Side-chain changes in a nanobody directed at a Mesorhizobium helix-turn-helix protein

The target is a helix-turn-helix type 11 domain-containing protein from Mesorhizobium, and the sequence shown may be only one domain of it. The site spans two helices, a short stretch of strand and nearby loops. The binder is a 124-residue nanobody (VHH).

Target sequence: MPGLREAKTFEVLTALGDHEVTTAQKLAARVKVSERTIYRYIRDLRSAGAPILSEAGLGYQLRKRGSSNG

Starting nanobody: QVQLQESGGGLVQAGGSLKLSCTASGLSIEYLNIGWFRQIARKKREFVASIRASDGSTNYLDSVKGRFIISRDDAKNTLYLQMNSLKPEDTAVYYCAAALPYISLRYSEDNAYWGQGTQVTVSS

Structure prediction before any mutation:
């Protein structure tokens, strides 16, 4: 079983799985962590290769790897 | 609610083949490290094979290299293990696992979601 931090990070990645733009504030509320924690989780995921796009004032979006696979 | 569900296990004669499947729900396996482990009776689970999220590279337990092939179908949210040239010592419960892309399945498997397991029995 993942630890609590890892489980919360899974929740963030899952929440981005609809490939829509989502704010750090909305992610924080859904996952029940601080916005500072969301920024850390996003950084960790990006460093490991997850293509999470960020737009100042808009939020985060997980880019589709291949929509033909969906 | 995260669930990983294995299927495809069974009884097979030595030298035979089986293909295992693991379907995920409540998470997408895209961008995750994914893999297979097995538990031989009364032993700790051992790593079998994995696909690394970042570059798609595969790793195998030395004793299965050349016989087992791990693959994935992200559209079906499903991980596979093709097991060829099966030997009695491959008899085990096989588990799939999924971890964040920065968590090593081989060395940090406690930080993963796990399936329920499927029995593979290889007879002489």
């Amino acid at each position: 079983m993942p630890g609590l931090r890892e489980a919360k990070t899974f929740e963030v990645l899952t929440a981005l799985g609809d490939h829509e733009v989502t704010t750090a504030q909305k992610l924080a509320a859904r996952v029940k962590v601080s916005e500072r924690t969301i920024y850390r989780y996003i950084r960790d995921l990006r460093s490991a290769g997850a293509p999470i796009l960020s737009e100042a004032g808009l939020g985060y979006q997980l880019r589709k790897r291949g929509s033909s696979n969906g | 609610q995260v669930q990983l569900q294995e299927s495809g296990g069974g009884l097979v004669q030595a030298g035979g083949s089986l293909k295992l499947s693991c379907t995920a729900s409540g998470l997408s396996i895209e961008y995750l490290n994914i893999g297979w482990f097995r538990q031989i009776a009364r032993k700790k689970r051992e790593f079998v094979a994995s696909i690394r999220a970042s570059d798609g590279s595969t790793n195998y337990l030395d004793s299965v290299k050349g016989r087992f092939i791990i693959s994935r179908d992200d559209a079906k949210n499903t991980l596979y293990l093709q097991m060829n040239s099966l030997k009695p010592e491959d008899t085990a419960v096989y588990y799939c696992a999924a971890a964040l892309p920065y968590i090593s399945l081989r060395y940090s498997e406690d930080n993963a979601y796990w399936g329920q397991g499927t029995q593979v029995t290889v007879s002489s």

All structures and outcomes here are computed, and none has been checked by experiment. Numbering runs sequentially along each chain rather than following an antibody scheme. Every change is in the nanobody, and each variant is compared with its parent, the best design up to that point.

At the start, CDR1 lies against target F10 and the region from P51 to R65, while CDR3 covers the target's N-terminus and the helical surface from E6 to A48.

Variant 1 combines Y31T in CDR1 with L100K in CDR3 and is a far poorer predicted binder. In the parent, Y31 rests on target P51, L62 and R65 and hydrogen-bonds to the backbone of R63 and R65, while L100 lies against target E6, T9 and F10. The variant cannot be placed reliably. Lost aromatic bulk, a newly buried charge or both could be responsible.

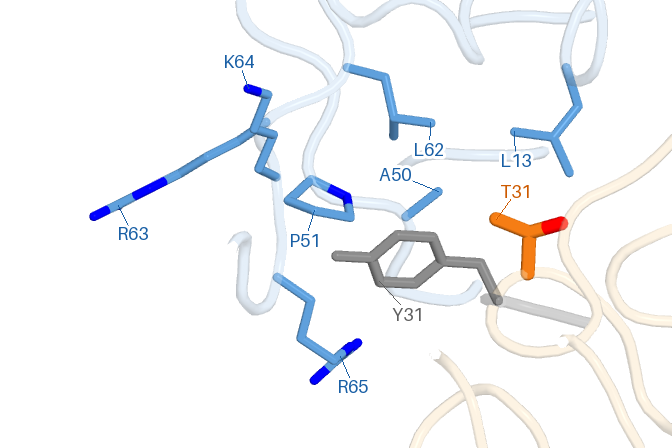
Y31T, laid onto the parent's pose near target P51, L62 and R65, with the old side chain gray, the new one orange and target residues blue. Here and below, any dashes link polar atoms that lie close in one sampled model; only those that persist from model to model count as bonds in the text.

With Y31W and A98F, variant 2 is expected to be a stronger binder. W31 keeps the packing on target P51, L62 and R65 and extends it to L13, G49 and A50, though the tyrosine's hydrogen bonds are gone. Position 98 in CDR3 only grazes target F10 with either residue. The larger indole plausibly fills a mostly nonpolar patch better, but the two changes are not separated. Both pass into the new parent.

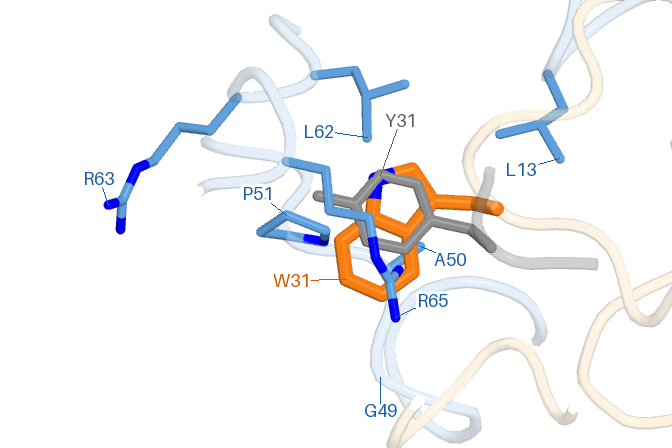
Y31W among target L13, G49, A50, P51, L62 and R65.

Variant 3 carries L27Q and L100E, and the modelled interaction gets much weaker. Both leucines, one in CDR1 and one in CDR3, pack against target F10 in the parent, and no dependable pose remains without them. Polar replacements probably cover that ring poorly, and a glutamate at 100 may also be repelled by target E6.

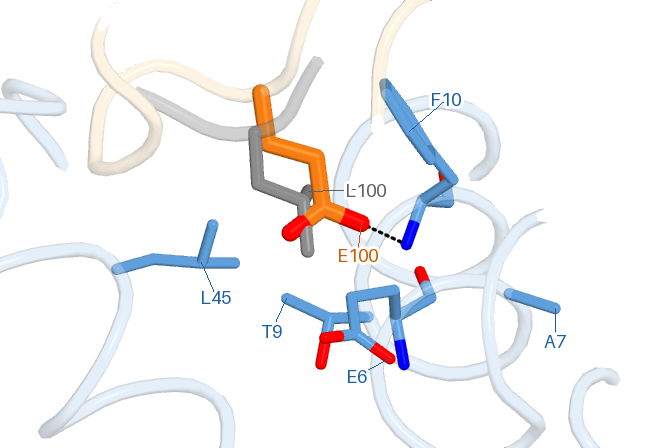
L100E with target E6, T9 and F10.

S28T, the single CDR1 change in variant 4, is computed to be favorable. The backbone hydrogen bond from position 28 to target T14 persists, and threonine adds packing on target G17. Elsewhere, W31 gains a hydrogen bond to the backbone of target R63. Glycine leaves a helix surface open, which likely makes room for the extra methyl group. This variant becomes the parent.

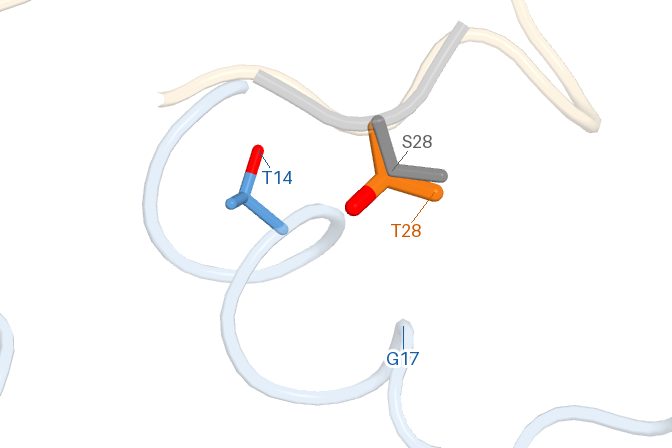
S28T beside target T14 and G17.

Variant 5 brings together E30L, S54D and Y102V and is expected to be a much weaker binder. The parent's E30 hydrogen-bonds to target H19 and R65 and lies along K64 and R65, a basic area well suited to an acid. S54 in CDR2 hardly reaches the target, whereas Y102 in CDR3 rests on target D44 and A48. No reliable pose is found, and the loss cannot be assigned to any one change.

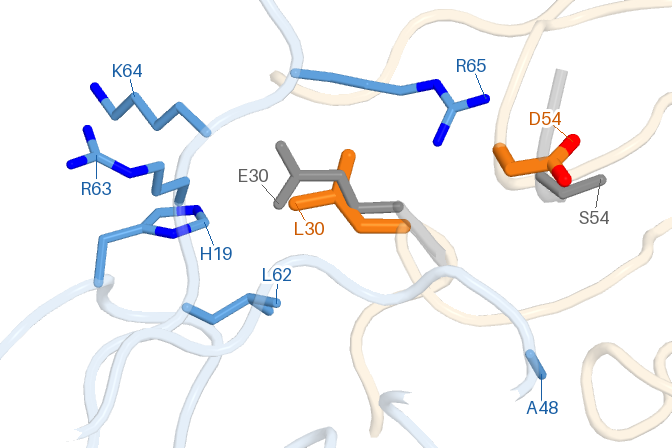
E30L and S54D, laid onto the parent's pose near target H19, A48, K64 and R65.

In variant 6, the CDR2 change A53R is computed to be strongly unfavorable. The backbone of A53 hydrogen-bonds to target R65 in the parent, but with arginine the complex has no well-defined arrangement. A long, positive side chain probably crowds this spot and repels the target's own arginine.

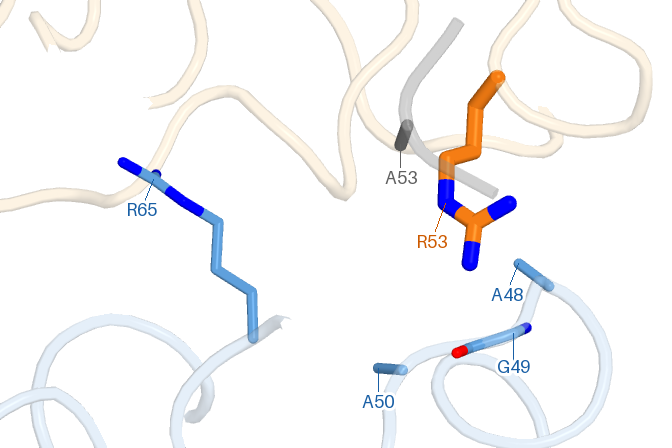
A53R near target A48, G49, A50 and R65.

T28S, F98A and P101Y make variant 7 a far poorer predicted binder. The first two restore starting residues, removing the threonine that meets target G17 and a phenylalanine that scarcely touches F10. The third replaces a CDR3 proline seated on target L45 and A48. The pose becomes uncertain. Since the starting design docks with S28 and A98, suspicion falls on the loss of the compact, rigid proline, although that change is not tested alone.

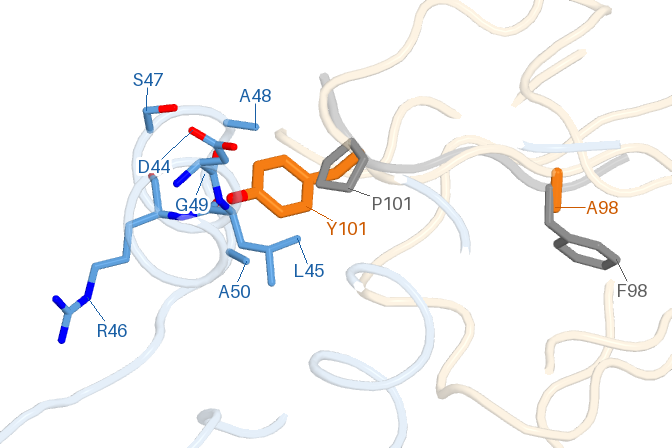
P101Y and F98A, laid onto the parent's pose, with target D44, L45 and A48.

For variant 8, with T28E, L32V and L100Y, the modelled interaction gets far weaker. In the parent, T28 meets target T14 and G17, L32 in CDR1 covers target F10 and L13, and L100 lies on target E6, T9 and F10. The variant has no trustworthy placement. Glutamate adds charge, valine shortens the reach and tyrosine adds bulk, and any of these could spoil a close fit.

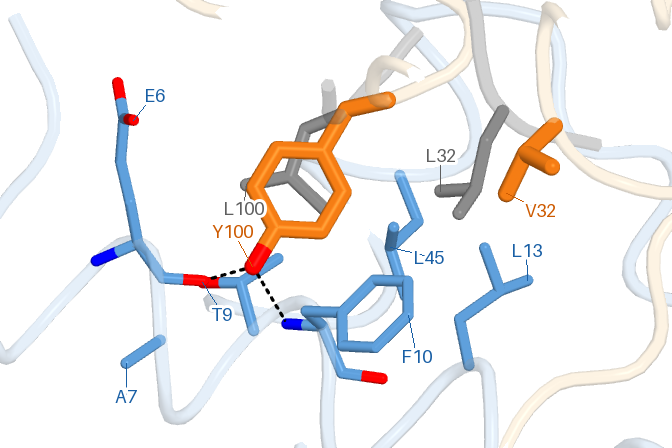
L100Y and L32V around target T9, F10 and L13.

Variant 9 pairs N111Y with Y113F in CDR3 and is computed to be highly unfavorable. The parent's N111 only skims the target's N-terminal region, while Y113 packs on target P2 and F10. The variant does not settle into a reliable pose. A ring at 111 may not fit, or the hydroxyl at 113 may matter, but the contacts do not decide between these.

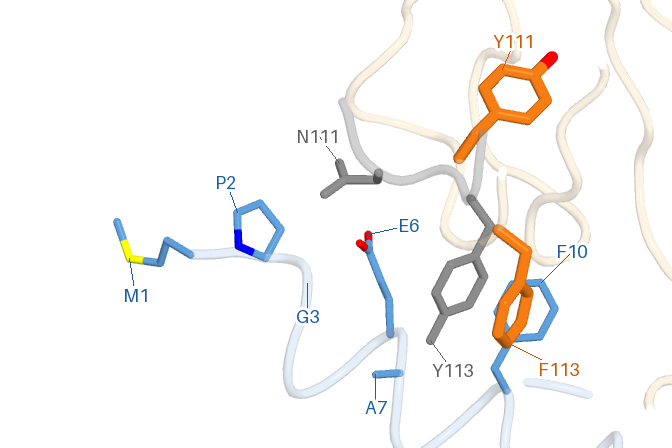
Y113F and N111Y near target M1, P2, G3, E6 and F10.

Variant 10, with D55Q in CDR2 and L100F, is expected to be a much weaker binder. Position 55 goes from brushing target R65 to having no consistent contact. F100 keeps target T9 and F10, leaves E6 and reaches L13, L45 and A48, and the nanobody shifts. G26, W31 and P101 make new contacts, but T28, E30 and W31 lose their packing on target G17, K64 and A50, respectively. The ring may enlarge its own footprint at the cost of the fit of CDR1, though the lost acid at 55 could also contribute.

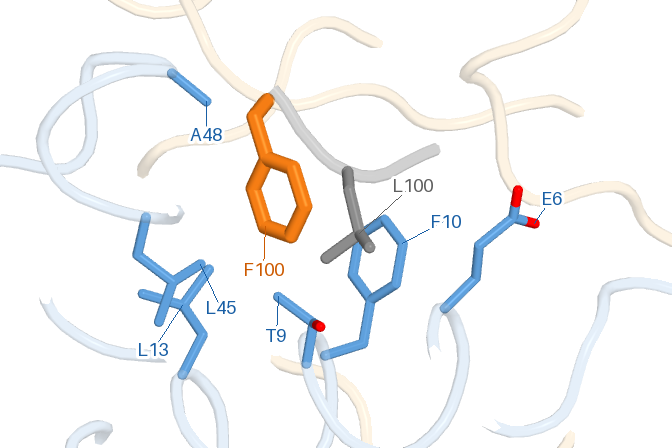
L100F among target E6, T9, F10, L13, L45 and A48.

Combining T28S, L32I and Y102L gives variant 11, a far poorer predicted binder. The changes alter the parent's packing on target G17, on F10 and L13, and on D44 and A48, respectively, and no dependable pose emerges. Even chemically similar replacements may lack the shape these surfaces need, though their separate effects are unknown.

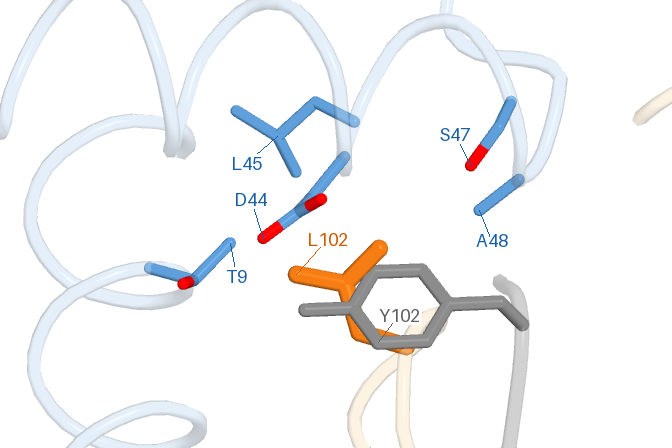
Y102L near target D44, L45 and A48.

Variant 12 has only Y102K, and the modelled interaction gets much weaker. Tyrosine rests on target D44 and A48, whereas lysine leaves D44, packs on A48 and G49, and forms hydrogen bonds with the backbone of S47 and A48. Nanobody L100 moves off target E6 and T9 toward L45 and A48, and T28 loses its hydrogen bond to target T14. No salt bridge to D44 appears. The tyrosine ring seems to help hold CDR3 in register, a role the new hydrogen bonds do not replace.

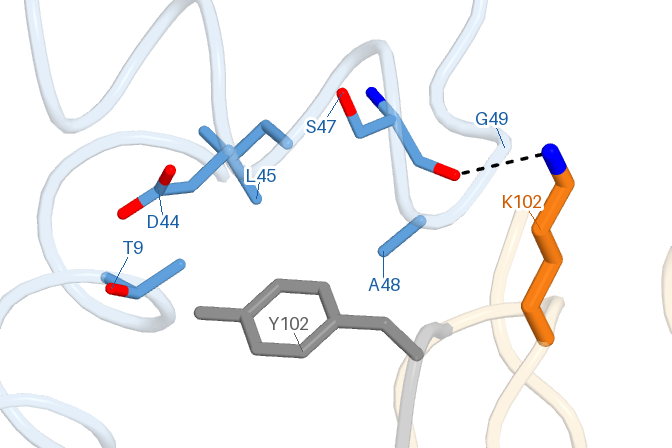
Y102K with target D44, S47, A48 and G49.

The changes L32Y, A53G and Y113V in variant 13 are computed to be very unfavorable. In the parent, L32 and Y113 both touch target F10, along with L13 and P2 respectively, and A53 hydrogen-bonds to target R65. The variant cannot be positioned with confidence. Crowding at 32, added flexibility at 53 and a missing ring at 113 are all possible causes.

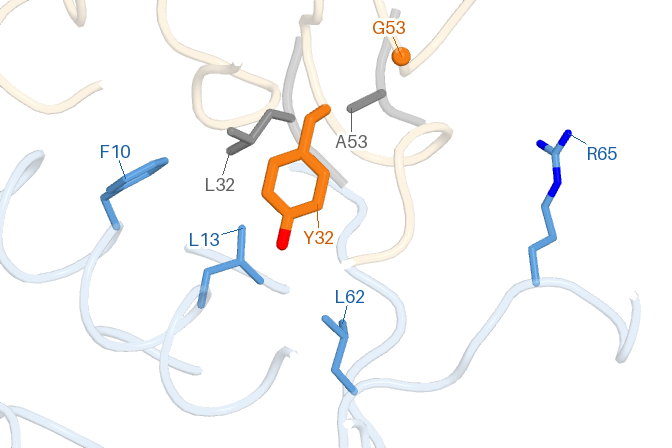
L32Y and A53G near target F10, L13, L62 and R65.

Variant 14, carrying G26Y, F98A and A112I, is a better predicted binder. Before and after, these positions make only glancing contact: 26 in CDR1 with target T14, 98 with F10, and 112 in CDR3 with M1 and P2. Nearby, N111 gains packing on target P2 and a hydrogen bond to the backbone of G3, while D110 loses its backbone hydrogen bond with target M1. Direct contacts do not explain the gain, which may come from a small adjustment of the loops. All three changes are carried forward.

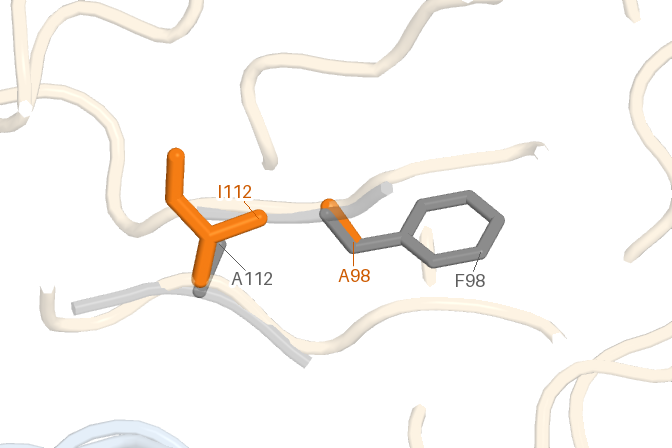
A112I and F98A, with no target residue close enough to be drawn.

With Y102W alone, variant 15 is expected to be a weaker binder. Tryptophan retains target D44 and A48 and adds T9 and L45. However, P101 loses target L45, E30 loses K64, and W31, while gaining G49, loses its hydrogen bond to R63. The larger ring appears to displace the neighboring proline and disturb CDR1. The penalty is smaller than with lysine, consistent with a preference for an aromatic ring of tyrosine's size.

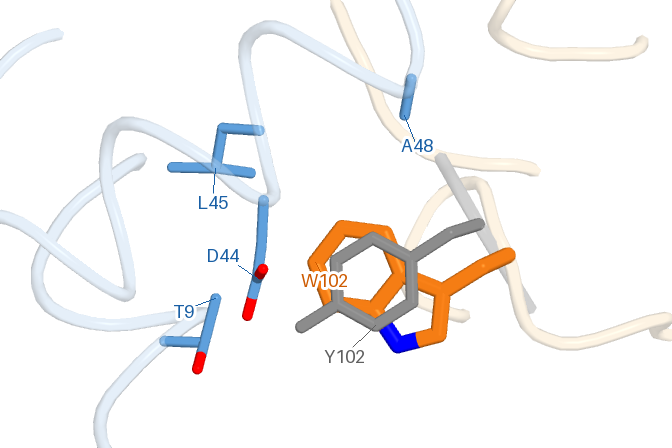
Y102W against target T9, D44, L45 and A48.

Variant 16 introduces L100K by itself and is a far poorer predicted binder. The leucine's packing on target E6, T9 and F10 gives way to an undefined pose. Lysine alone is thus enough to upset this parent, despite the nearby acidic E6, and may also account for variant 1. Together with the variants containing glutamate, tyrosine or phenylalanine here, this suggests a need for a medium-sized nonpolar side chain.

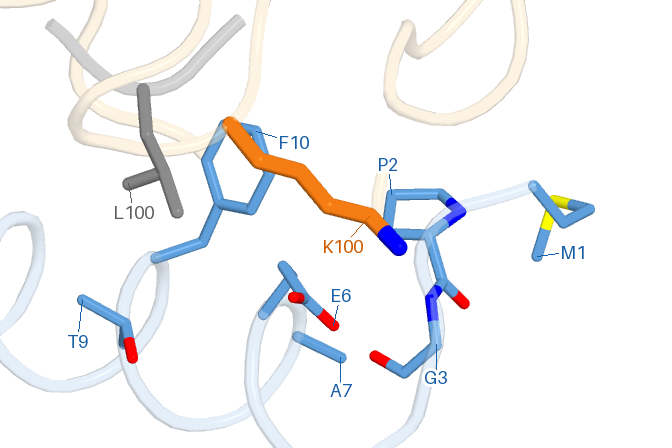
L100K, laid onto the parent's pose beside target E6, T9 and F10.

The best design overall is variant 14, which differs from the start by G26Y, S28T, Y31W and A112I. It is expected to be a much stronger binder than the starting nanobody, and its interface is predicted with confidence.

Final nanobody: QVQLQESGGGLVQAGGSLKLSCTASYLTIEWLNIGWFRQIARKKREFVASIRASDGSTNYLDSVKGRFIISRDDAKNTLYLQMNSLKPEDTAVYYCAAALPYISLRYSEDNIYWGQGTQVTVSS

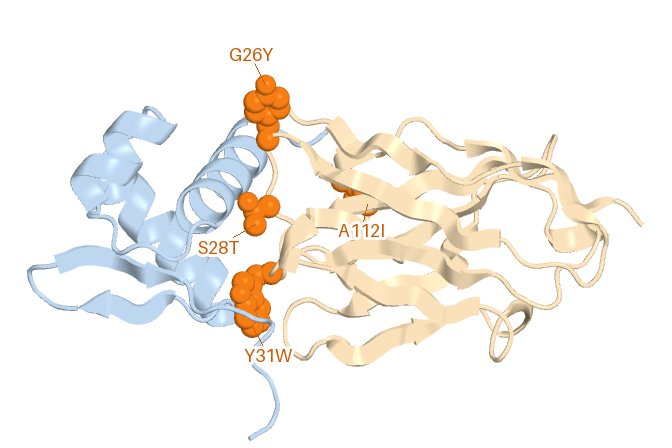
The whole final complex, with the target pale blue, the nanobody pale orange and side chains that differ from the start as orange spheres.

The predictions favor a close, largely nonpolar enclosure of target F10, supplied by nanobody L27, L32, L100 and Y113. They favor tryptophan at 31 over target L13, A50, P51 and L62, threonine at 28 against T14 and G17, and proline and tyrosine at 101 and 102 on the helix bearing D44, L45 and A48. At the edges, the favored design keeps an acid at 30 by target H19, K64 and R65, a small residue at 53, and asparagine at 111 by P2 and G3. The clearest evidence comes from positions 28, 53, 100 and 102, which were changed singly. Best avoided are charge or aromatic bulk at 100, arginine at 53, and lysine or tryptophan at 102. In these models, extra contact at one position does not pay when it unseats the neighboring loop.